The binder covered a largely helical surface near the N-terminus of a bAvd-like domain-containing protein from the Parcubacteria group. Two helical stretches and an adjoining loop presented aromatic and aliphatic side chains interspersed with polar and charged ones. All structures and binding outcomes described here were computed, and none was measured.

Target sequence: MARYDHTPIFQKAYILTVNVYKATSNFKREYKYTLGEKTKLLCNDLLDLIVVVNSAENKLELLEKLNNKLETLRIHLRLAFDLKAISRGQLGELNRQIEEIGRQIGGWQKWAHR

Starting antibody Fv: VH: QVQLVQSGAEVKKPGESVKVSCKASGYLLQFLLLHWVRQAPGQGLEWMGWIYLRTGKTQYNEKFKGRVTITADKSTSTAYMELSSLRSEDTAVYYCARLFTDDNYWGQGTTVTVSS VL: DIQMTQSPSSLSASVGDRVTITCKASQNIGDYLAWYQQKPGKAPKLLISSASTLQSGVPSRFSGSGSGTDFTLTISSLQPEDFATYFCQQYFGLPYTFGQGTKVEIK

A model of the two together, with the target as the first chain:
């Protein structure tokens, strides 16, 4: 019996992670080692969570934790934009990537309910 | 760009083990999800498992459960696939690969020959 | 496990021919299907992902179609460098599984 394959969602989260690492590398010193670092750590957490969900006893709880981390990431990126650490274009593209990951978590949740 | 370089060819006897290495080079290597795929002579491809380099989390094809162990050394960005209790049917080229749909890379392959 | 059945297992064709290879999945896999080309002694090369998305650097004579369970790889006008073995692969679920391959030989 085939399990839900997390590899497509991992790929999208990886691409998001690379883009966040690139964006935060250009932060001014004021934000780089605070907001920038925390934002990168959120991306690390997303990737780490994705690879363990299907092995977990309570998959739905971990998937909700993934959703919560995506929302926290969205908030950090909005703050980065308001502080002018990233451009409107960068915010838009990163949010589009987050939305796609959210849709795939939704599909994963439907599979996990069965 | 990510590059994958594998260890050299191996000749083994039935019952022995083989350990193939795959060294990655590139950017943000800690987040690599590396797959192992083998191909017997004249045959199709067979997925063996993957490892997430950052945490060492693995997933295996149940066909190989108990005989395959995939590990990683984060300090050298190197993954290892060890196959134990070798049989003649394990004669194959073993590949490590990144199987992203827009960034698909394979190592050069490692030929493992199992003969008495 | 999701079984992937290719047909034909081999074919002979001439340069310029239109070649069609089919792949059938044992269950609905949506569009999570890839096509690979493999030449002797080489690793597989990804041609098409998502059933129909042509990879960068792959000639436009290659195309893919289908969704669900039935998929097709088409080479519109076969070239000398296209003589190879072609595999489909599903990435809908683990374990990943591959078709048995279709060897395309010169007639």
């Amino acid at each position: 019996m085939a399990r839900y394959d997390h590899t497509p969602i991992f790929q999208k989260a990886y691409i998001l992670t690379v883009n966040v690492y690139k964006a935060t590398s250009n932060f001014k010193r004021e934000y780089k080692y605070t907001l920038g670092e925390k934002t990168k750590l959120l991306c690390n957490d997303l990737l780490d969570l994705i690879v363990v969900v299907n092995s977990a006893e309570n998959k739905l709880e971990l998937l909700e934790k993934l959703n919560n981390k995506l929302e926290t990431l969205r908030i950090h990126l909005r703050l980065a934009f308001d502080l002018k650490a990233i451009s409107r274009g960068q915010l838009g593209e990163l949010n589009r990537q987050i939305e796609e990951i959210g849709r795939q978590i939704g599909g994963w949740q439907k599979w996990a309910h069965r | 760009q990510v590059q994958l370089v594998q260890s050299g060819a191996e000749v083994k006897k039935p019952g022995e083990s083989v350990k193939v290495s795959c060294k990655a080079s590139g950017y943000l290597l800690q987040f690599l999800l590396l797959h192992w795929v083998r191909q017997a002579p004249g045959q199709g491809l067979e997925w063996m498992g993957w490892i997430y380099l950052r945490t060492g989390k693995t997933q295996y094809n149940e066909k190989f459960k108990g005989r395959v162990t995939i590990t990683a050394d984060k300090s050298t960005s190197t993954a290892y696939m060890e196959l134990s209790s070798l049989r003649s049917e394990d004669t194959a080229v073993y590949y490590c690969a990144r199987l992203f749909t827009d960034d698909n890379y394979w190592g050069q392959g490692t030929t493992v020959t199992v003969s008495s | 496990d999701i079984q992937m059945t290719q047909s034909p297992s081999s074919l002979s064709a001439s340069v310029g021919d239109r070649v069609t290879i089919t792949c059938k999945a044992s269950q609905n896999i949506g569009d999570y299907l890839a096509w690979y080309q493999q030449k002797p002694g080489k690793a597989p090369k990804l041609l098409i992902s998502s059933a129909s998305t042509l990879q960068s650097g792959v000639p436009s004579r290659f195309s893919g179609s289908g969704s669900g369970t039935d998929f097709t790889l088409t080479i519109s006008s076969l070239q000398p460098e296209d003589f190879a073995t072609y595999f489909c692969q599903q990435y809908f679920g683990l374990p990943y599984t591959f078709g048995q391959g279709t060897k395309v030989e010169i007639k």

Numbering runs sequentially along each chain and follows no antibody scheme. Binder residues are marked heavy or light, and all others belong to the target.

## Round 1: heavy 100 and light 96

Heavy Phe100→Trp in CDR-H3 was paired with light Tyr96→Arg in CDR-L3. The phenylalanine had rested against Phe10, Gln11 and Tyr14, and the tyrosine had hydrogen-bonded to Asp5 and Thr7. The variant was predicted to bind better than the starting design, and both changes were kept.

The tryptophan exchanged Phe10 for Ile15, and the arginine formed a salt bridge with Asp5. Elsewhere, light Tyr91 met Pro8 and light Leu94 gained a backbone hydrogen bond to Arg3. The broader ring, the charge pairing or both may have helped.

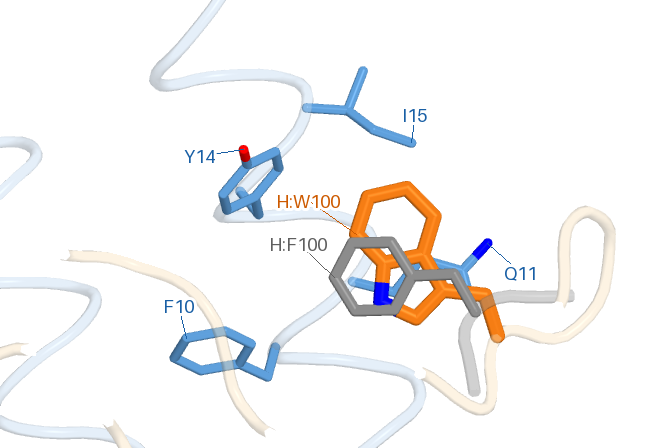
Heavy Phe100→Trp, with the old side chain in gray, the new one in orange and target Phe10, Gln11, Tyr14 and Ile15 in blue. Throughout, dashed lines are the polar contacts of just the one model drawn; the discussion ignores those that don't recur across predictions.

## Round 2: heavy 52 and 54

Heavy Tyr52→His and heavy Arg54→Asn altered CDR-H2. The tyrosine had lain against Phe10, Leu47 and Val51 and hydrogen-bonded to Asp48, with which the arginine formed a salt bridge. Predicted binding was severely impaired, and the changes were dropped.

The variant could not be placed reliably on the target. A smaller ring and a neutral amide may have weakened the hold on Asp48 and its hydrophobic surroundings.

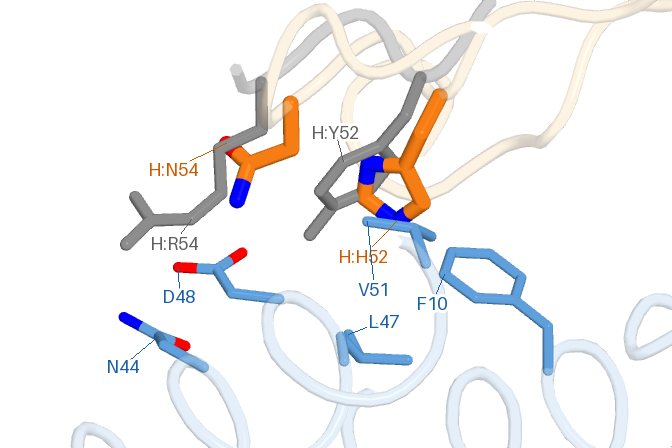
Heavy Tyr52→His and heavy Arg54→Asn laid onto the earlier pose, beside target Phe10, Asn44, Leu47, Asp48 and Val51.

## Round 3: heavy 33 and light 32

Heavy Leu33→Trp enlarged a CDR-H1 residue that touched Phe10, while light Tyr32→Phe removed a hydroxyl from a CDR-L1 residue that grazed Tyr4. The pair was predicted to be highly detrimental to binding and was discarded.

The tryptophan reached His6 and Val51 as well as Phe10, but heavy Trp50 lost His6, heavy Tyr52 lost Leu47 and heavy Lys57 lost its hydrogen bond to Ser55. The bulky ring may have crowded CDR-H2, although its effect was not isolated.

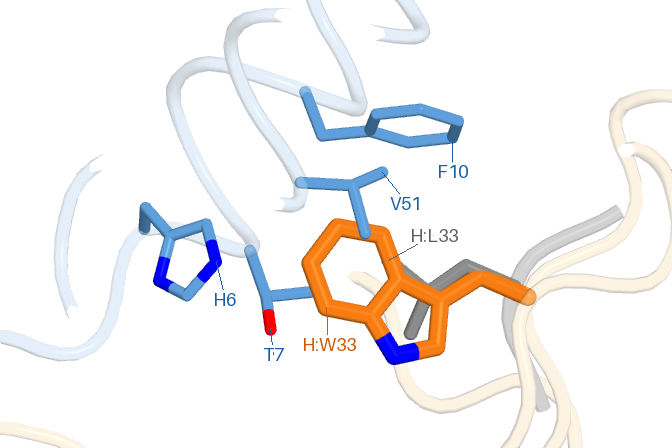
Heavy Leu33→Trp with target His6, Thr7, Phe10 and Val51.

## Round 4: heavy 33 and 52

Heavy Leu33→Gln and heavy Tyr52→Lys replaced two residues that met Phe10, the tyrosine also contacting Leu47, Asp48 and Val51. In the prediction, this variant performed far worse than the best design so far and was not kept.

No dependable binding arrangement emerged. Lysine could in principle pair with Asp48, but flexible polar side chains were probably poor partners for the hydrophobic surface around Phe10.

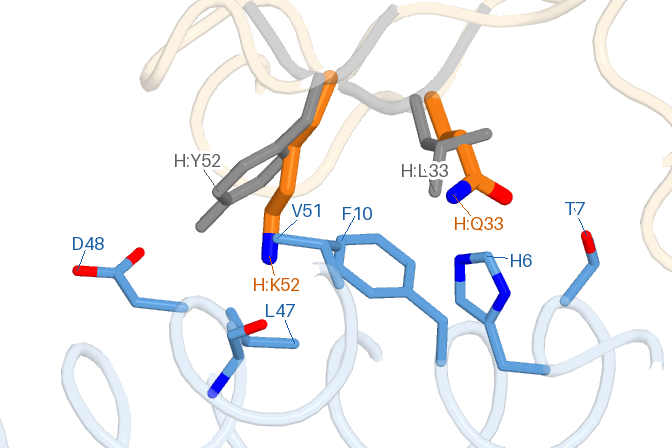
Heavy Tyr52→Lys and heavy Leu33→Gln laid onto the earlier pose, near target Phe10, Leu47, Asp48 and Val51.

## Round 5: heavy 28 and 57

Heavy Leu28→Phe in CDR-H1 accompanied heavy Lys57→His in CDR-H2. The leucine had touched Val18 and Tyr21, and the lysine had lain across Val51 and Val52 while hydrogen-bonding to Ser55. Modelled binding improved, and both changes were carried forward.

The phenylalanine added Tyr14 to the leucine's partners, although the backbone of heavy Tyr27 lost a hydrogen bond to that residue. The histidine reproduced the lysine's contacts. Added aromatic packing was a plausible cause, but neither change was tested alone.

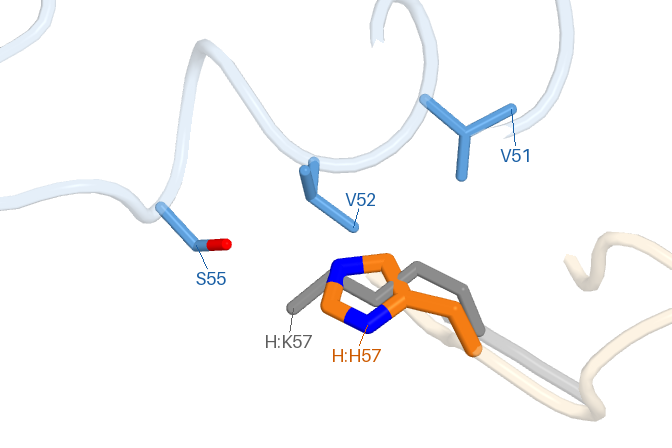
Heavy Lys57→His with target Val51, Val52 and Ser55.

## Round 6: heavy 52 and light 93

Heavy Tyr52→Leu replaced the ring spanning Phe10, Leu47, Asp48 and Val51, and light Gly93→Pro replaced a CDR-L3 glycine that brushed Arg3 and Asp5. Together they were predicted to be very harmful to binding, and neither was retained.

The leucine held Phe10 and Val51 but lost Leu47 and Asp48, and heavy His57 no longer bonded to Ser55. The proline only skimmed the target's N-terminal loop. Hydrophobicity alone apparently could not replace the tyrosine's reach and hydroxyl, though proline's rigid backbone may also have contributed.

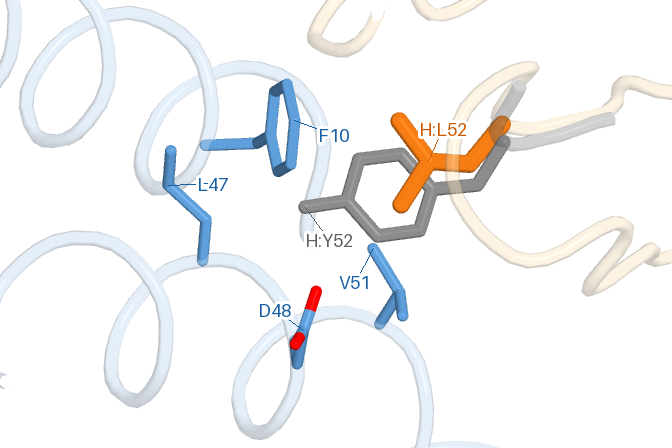
Heavy Tyr52→Leu with target Phe10, Leu47, Asp48 and Val51.

## Round 7: light 33 and 93

Light Leu33→Phe, at a CDR-L1 position without lasting target contact, was combined with light Gly93→Ala at the edge of Arg3 and Asp5. The variant was computed to perform on par with the best design so far, which stayed in place.

The alanine touched Trp111 and light Arg96 packed against Asp5, while the phenylalanine remained off the interface. The extra contact was perhaps too small to matter.

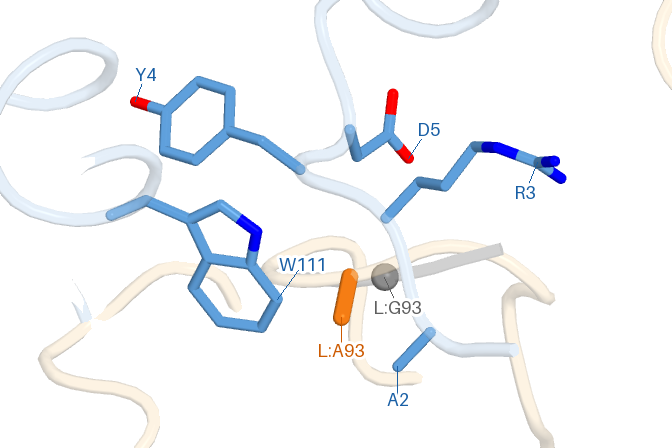
Light Gly93→Ala with target Ala2, Arg3, Tyr4, Asp5 and Trp111.

## Round 8: heavy 57 and light 96

Heavy His57→Arg changed the residue contacting Val51, Val52 and Ser55, and light Arg96→Leu changed the salt-bridge partner of Asp5. Predicted binding was impaired, and the pair was set aside.

Heavy Arg57 made the same contacts as histidine and lysine before it. Light Leu96 still touched Asp5 but offered the carboxylate no complementary charge, making the lost salt bridge the likelier cause.

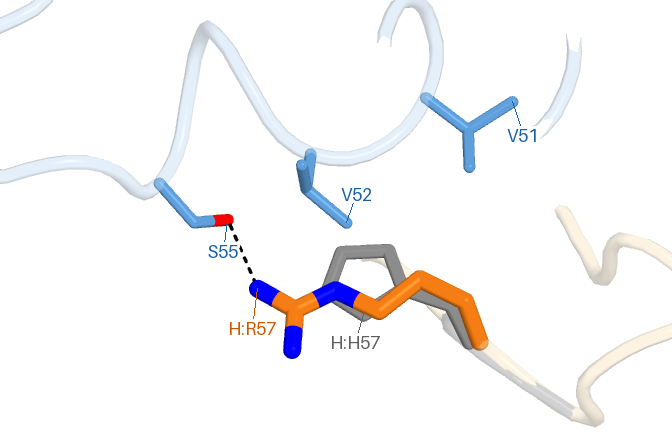
Heavy His57→Arg with target Val51, Val52 and Ser55.

## Round 9: heavy 55 and light 92

Heavy Thr55→Arg in CDR-H2 came with light Phe92→Leu in CDR-L3. The threonine had only grazed Asp48, and the phenylalanine had shared a backbone hydrogen bond with Asp5. The changes were predicted to be detrimental to binding and were dropped.

The arginine formed a salt bridge with Asp48, and the leucine kept the backbone bond while touching Tyr4 and Trp111. Heavy His57, however, lost its bond to Ser55. These contacts did not clearly explain the decline, though another arginine may have added little where heavy Arg54 already paired with Asp48.

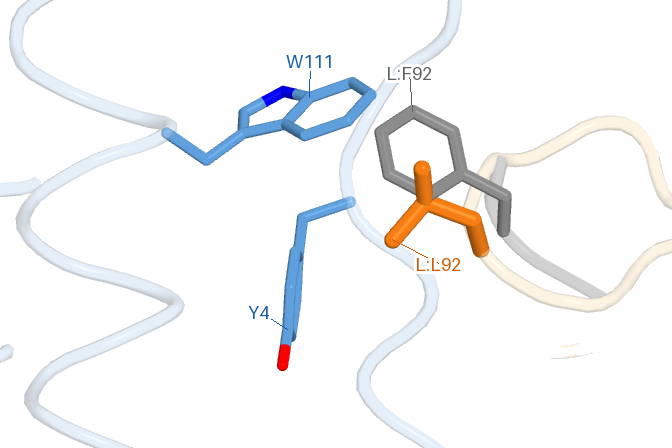
Light Phe92→Leu with target Tyr4 and Trp111.

## Round 10: heavy 103 and light 93

Heavy Asp103→Gly removed a CDR-H3 side chain with no persistent target partner, and light Gly93→Ala added a methyl group near Arg3 and Asp5. Predicted performance was about level with the best design so far, and neither change was adopted.

The alanine again met Trp111, and the new glycine stayed clear of the target. The aspartate therefore appeared dispensable.

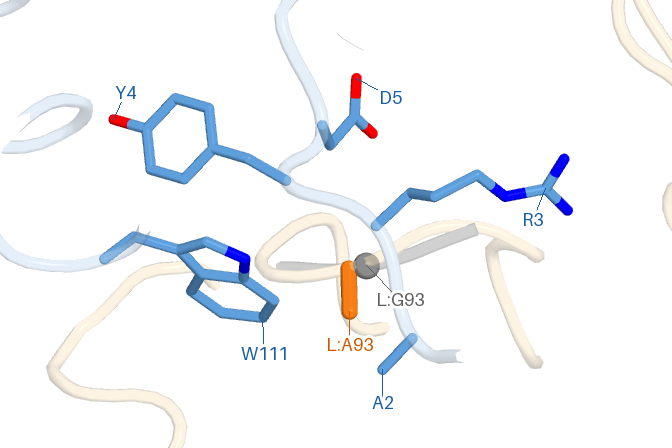
Light Gly93→Ala beside target Ala2 through Asp5 and Trp111.

## Round 11: heavy 53 and light 93

Heavy Leu53→Phe, at a CDR-H2 position that did not engage the target, was tried with light Gly93→Ala beside Arg3 and Asp5. Modelled binding was preserved, and the best design so far was unchanged.

The phenylalanine found no stable partner, and this time the alanine merely brushed Ala2, Arg3 and Asp5. Its contact with Trp111 thus seemed marginal.

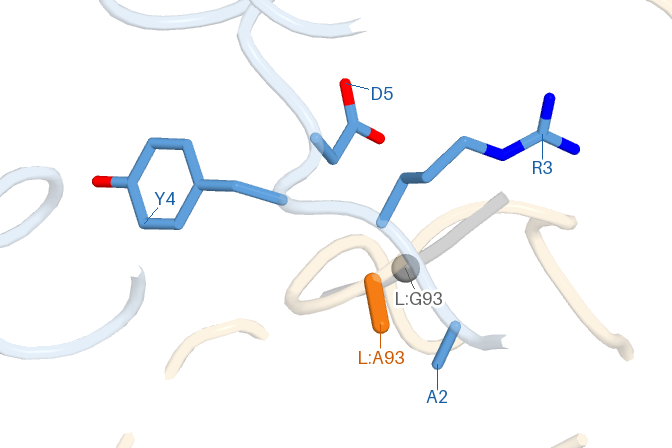
Light Gly93→Ala with target Ala2, Arg3, Tyr4 and Asp5.

## Round 12: heavy 104 and light 93

Heavy Asn104→Asp placed a charge at a CDR-H3 position off the interface, alongside light Gly93→Ala near Arg3 and Asp5. The combination was predicted to be neutral for binding and was not carried forward.

The aspartate did not engage the target, the alanine touched Trp111, and heavy His35 gained a hydrogen bond to Thr7. These additions apparently contributed little.

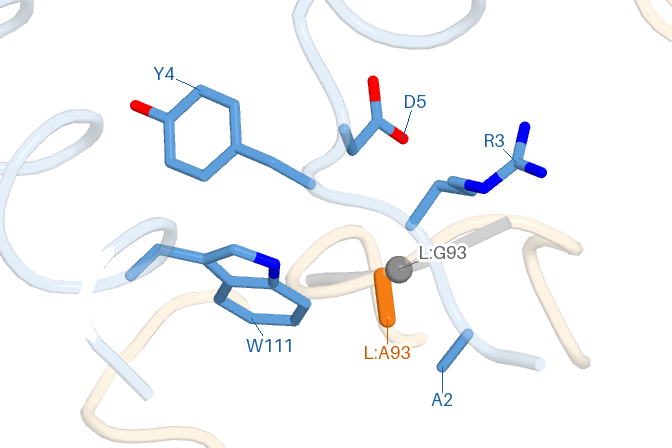
Light Gly93→Ala near target Arg3, Tyr4, Asp5 and Trp111.

## Round 13: heavy 53 and 56

Heavy Leu53→Phe and heavy Gly56→Leu enlarged two CDR-H2 residues, neither in regular contact with the target. The variant was predicted to bind about as well as the best design so far and did not replace it.

Neither new side chain settled against the target, which suggested that the added bulk was accommodated outside the interface.

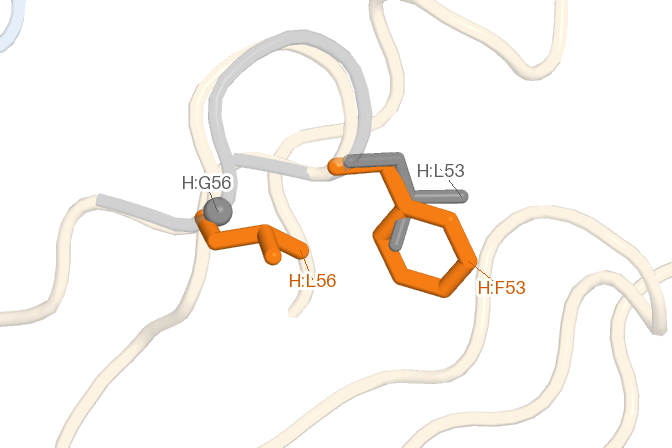
Heavy Leu53→Phe and heavy Gly56→Leu, with no target residue close enough to be drawn.

## Round 14: heavy 100 and light 93

Heavy Trp100→Leu replaced the ring lying on Gln11, Tyr14 and Ile15, and light Gly93→Lys replaced the glycine bordering Arg3 and Asp5. Computed binding was impaired, and both changes were discarded.

The leucine retained Gln11 and Tyr14 but not Ile15, which heavy Asp102 now touched. The lysine made only glancing contacts, and light Leu94 lost its backbone bond to Arg3. Reduced aromatic packing, a positive charge near Arg3 or both could have been responsible.

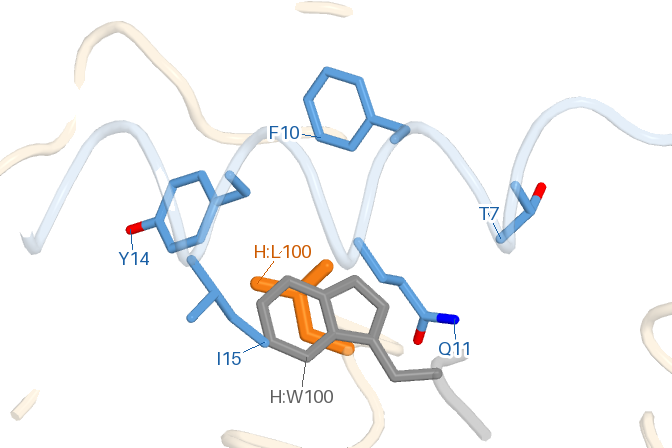
Heavy Trp100→Leu with target Thr7, Phe10, Gln11, Tyr14 and Ile15.

## Round 15: heavy 33 and 102

Heavy Leu33→Glu changed the residue resting on Phe10, and heavy Asp102→Asn changed a CDR-H3 residue hydrogen-bonded to Gln11. The pair was predicted to be detrimental to binding and was not kept.

The glutamate touched Phe10 and hydrogen-bonded to His6, the asparagine maintained the Gln11 bond, and heavy Trp100 exchanged Ile15 for Phe10. Holding a carboxylate against a hydrophobic ring may have cost more than the new bond returned, although the asparagine could not be ruled out.

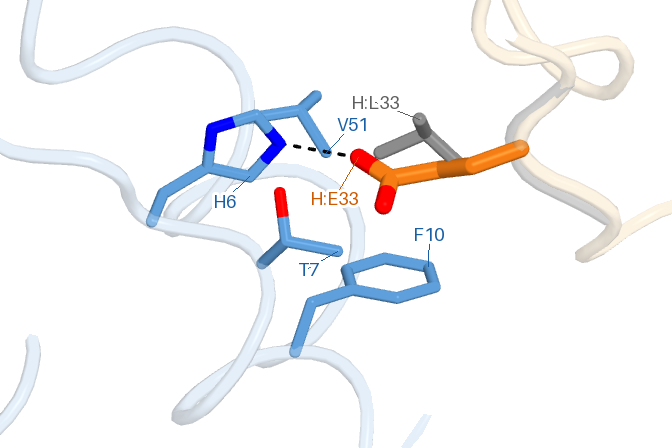
Heavy Leu33→Glu with target His6, Thr7, Phe10 and Val51.

## Final design and target preferences

The best design overall came from round 5 and carried heavy Leu28→Phe, heavy Lys57→His, heavy Phe100→Trp and light Tyr96→Arg. It was predicted to bind better than the starting design, with a confidently modelled interface.

Final sequence: VH: QVQLVQSGAEVKKPGESVKVSCKASGYFLQFLLLHWVRQAPGQGLEWMGWIYLRTGHTQYNEKFKGRVTITADKSTSTAYMELSSLRSEDTAVYYCARLWTDDNYWGQGTTVTVSS VL: DIQMTQSPSSLSASVGDRVTITCKASQNIGDYLAWYQQKPGKAPKLLISSASTLQSGVPSRFSGSGSGTDFTLTISSLQPEDFATYFCQQYFGLPRTFGQGTKVEIK

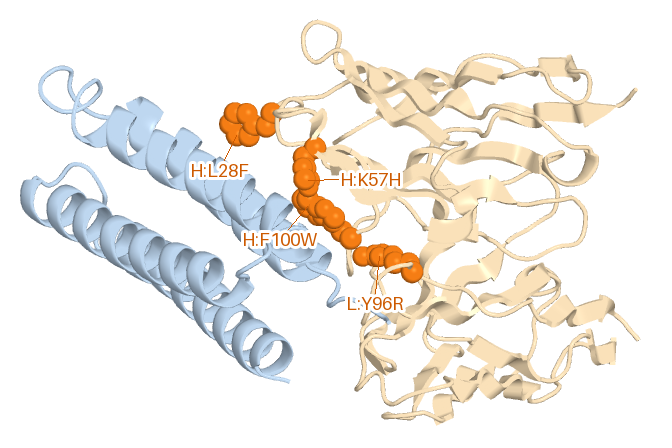
The final complex, with the target in pale blue, the binder in pale orange and the side chains that differ from the start as orange spheres.

Over the target's helices, the predictions favored aromatic side chains: heavy Phe28 on Tyr14, Val18 and Tyr21, heavy Trp100 on Gln11, Tyr14 and Ile15, and heavy Tyr52 across Phe10, Leu47, Asp48 and Val51. Every variant lacking that tyrosine fared far worse. Beside Phe10, a medium-sized hydrophobic residue was preferred at heavy position 33. The target's aspartates were well served by arginines, light Arg96 at Asp5 and heavy Arg54 at Asp48, while heavy position 57 suited a side chain able to cover Val51 and Val52 and hydrogen-bond to Ser55. Packing by heavy Phe31 and heavy Trp50, hydrogen bonds from heavy Thr101 and heavy Asp102 to Gln11, and backbone bonds from CDR-L3 to Arg3 and Asp5 also supported the interface.

Because changes always came in pairs, these preferences remain inferences. The predictions favored avoiding very bulky or polar residues at heavy position 33, leucine at heavy position 100 or light position 96, and possibly anything larger than alanine at light position 93. Changes outside the interface and small added contacts at its rim brought no predicted gain.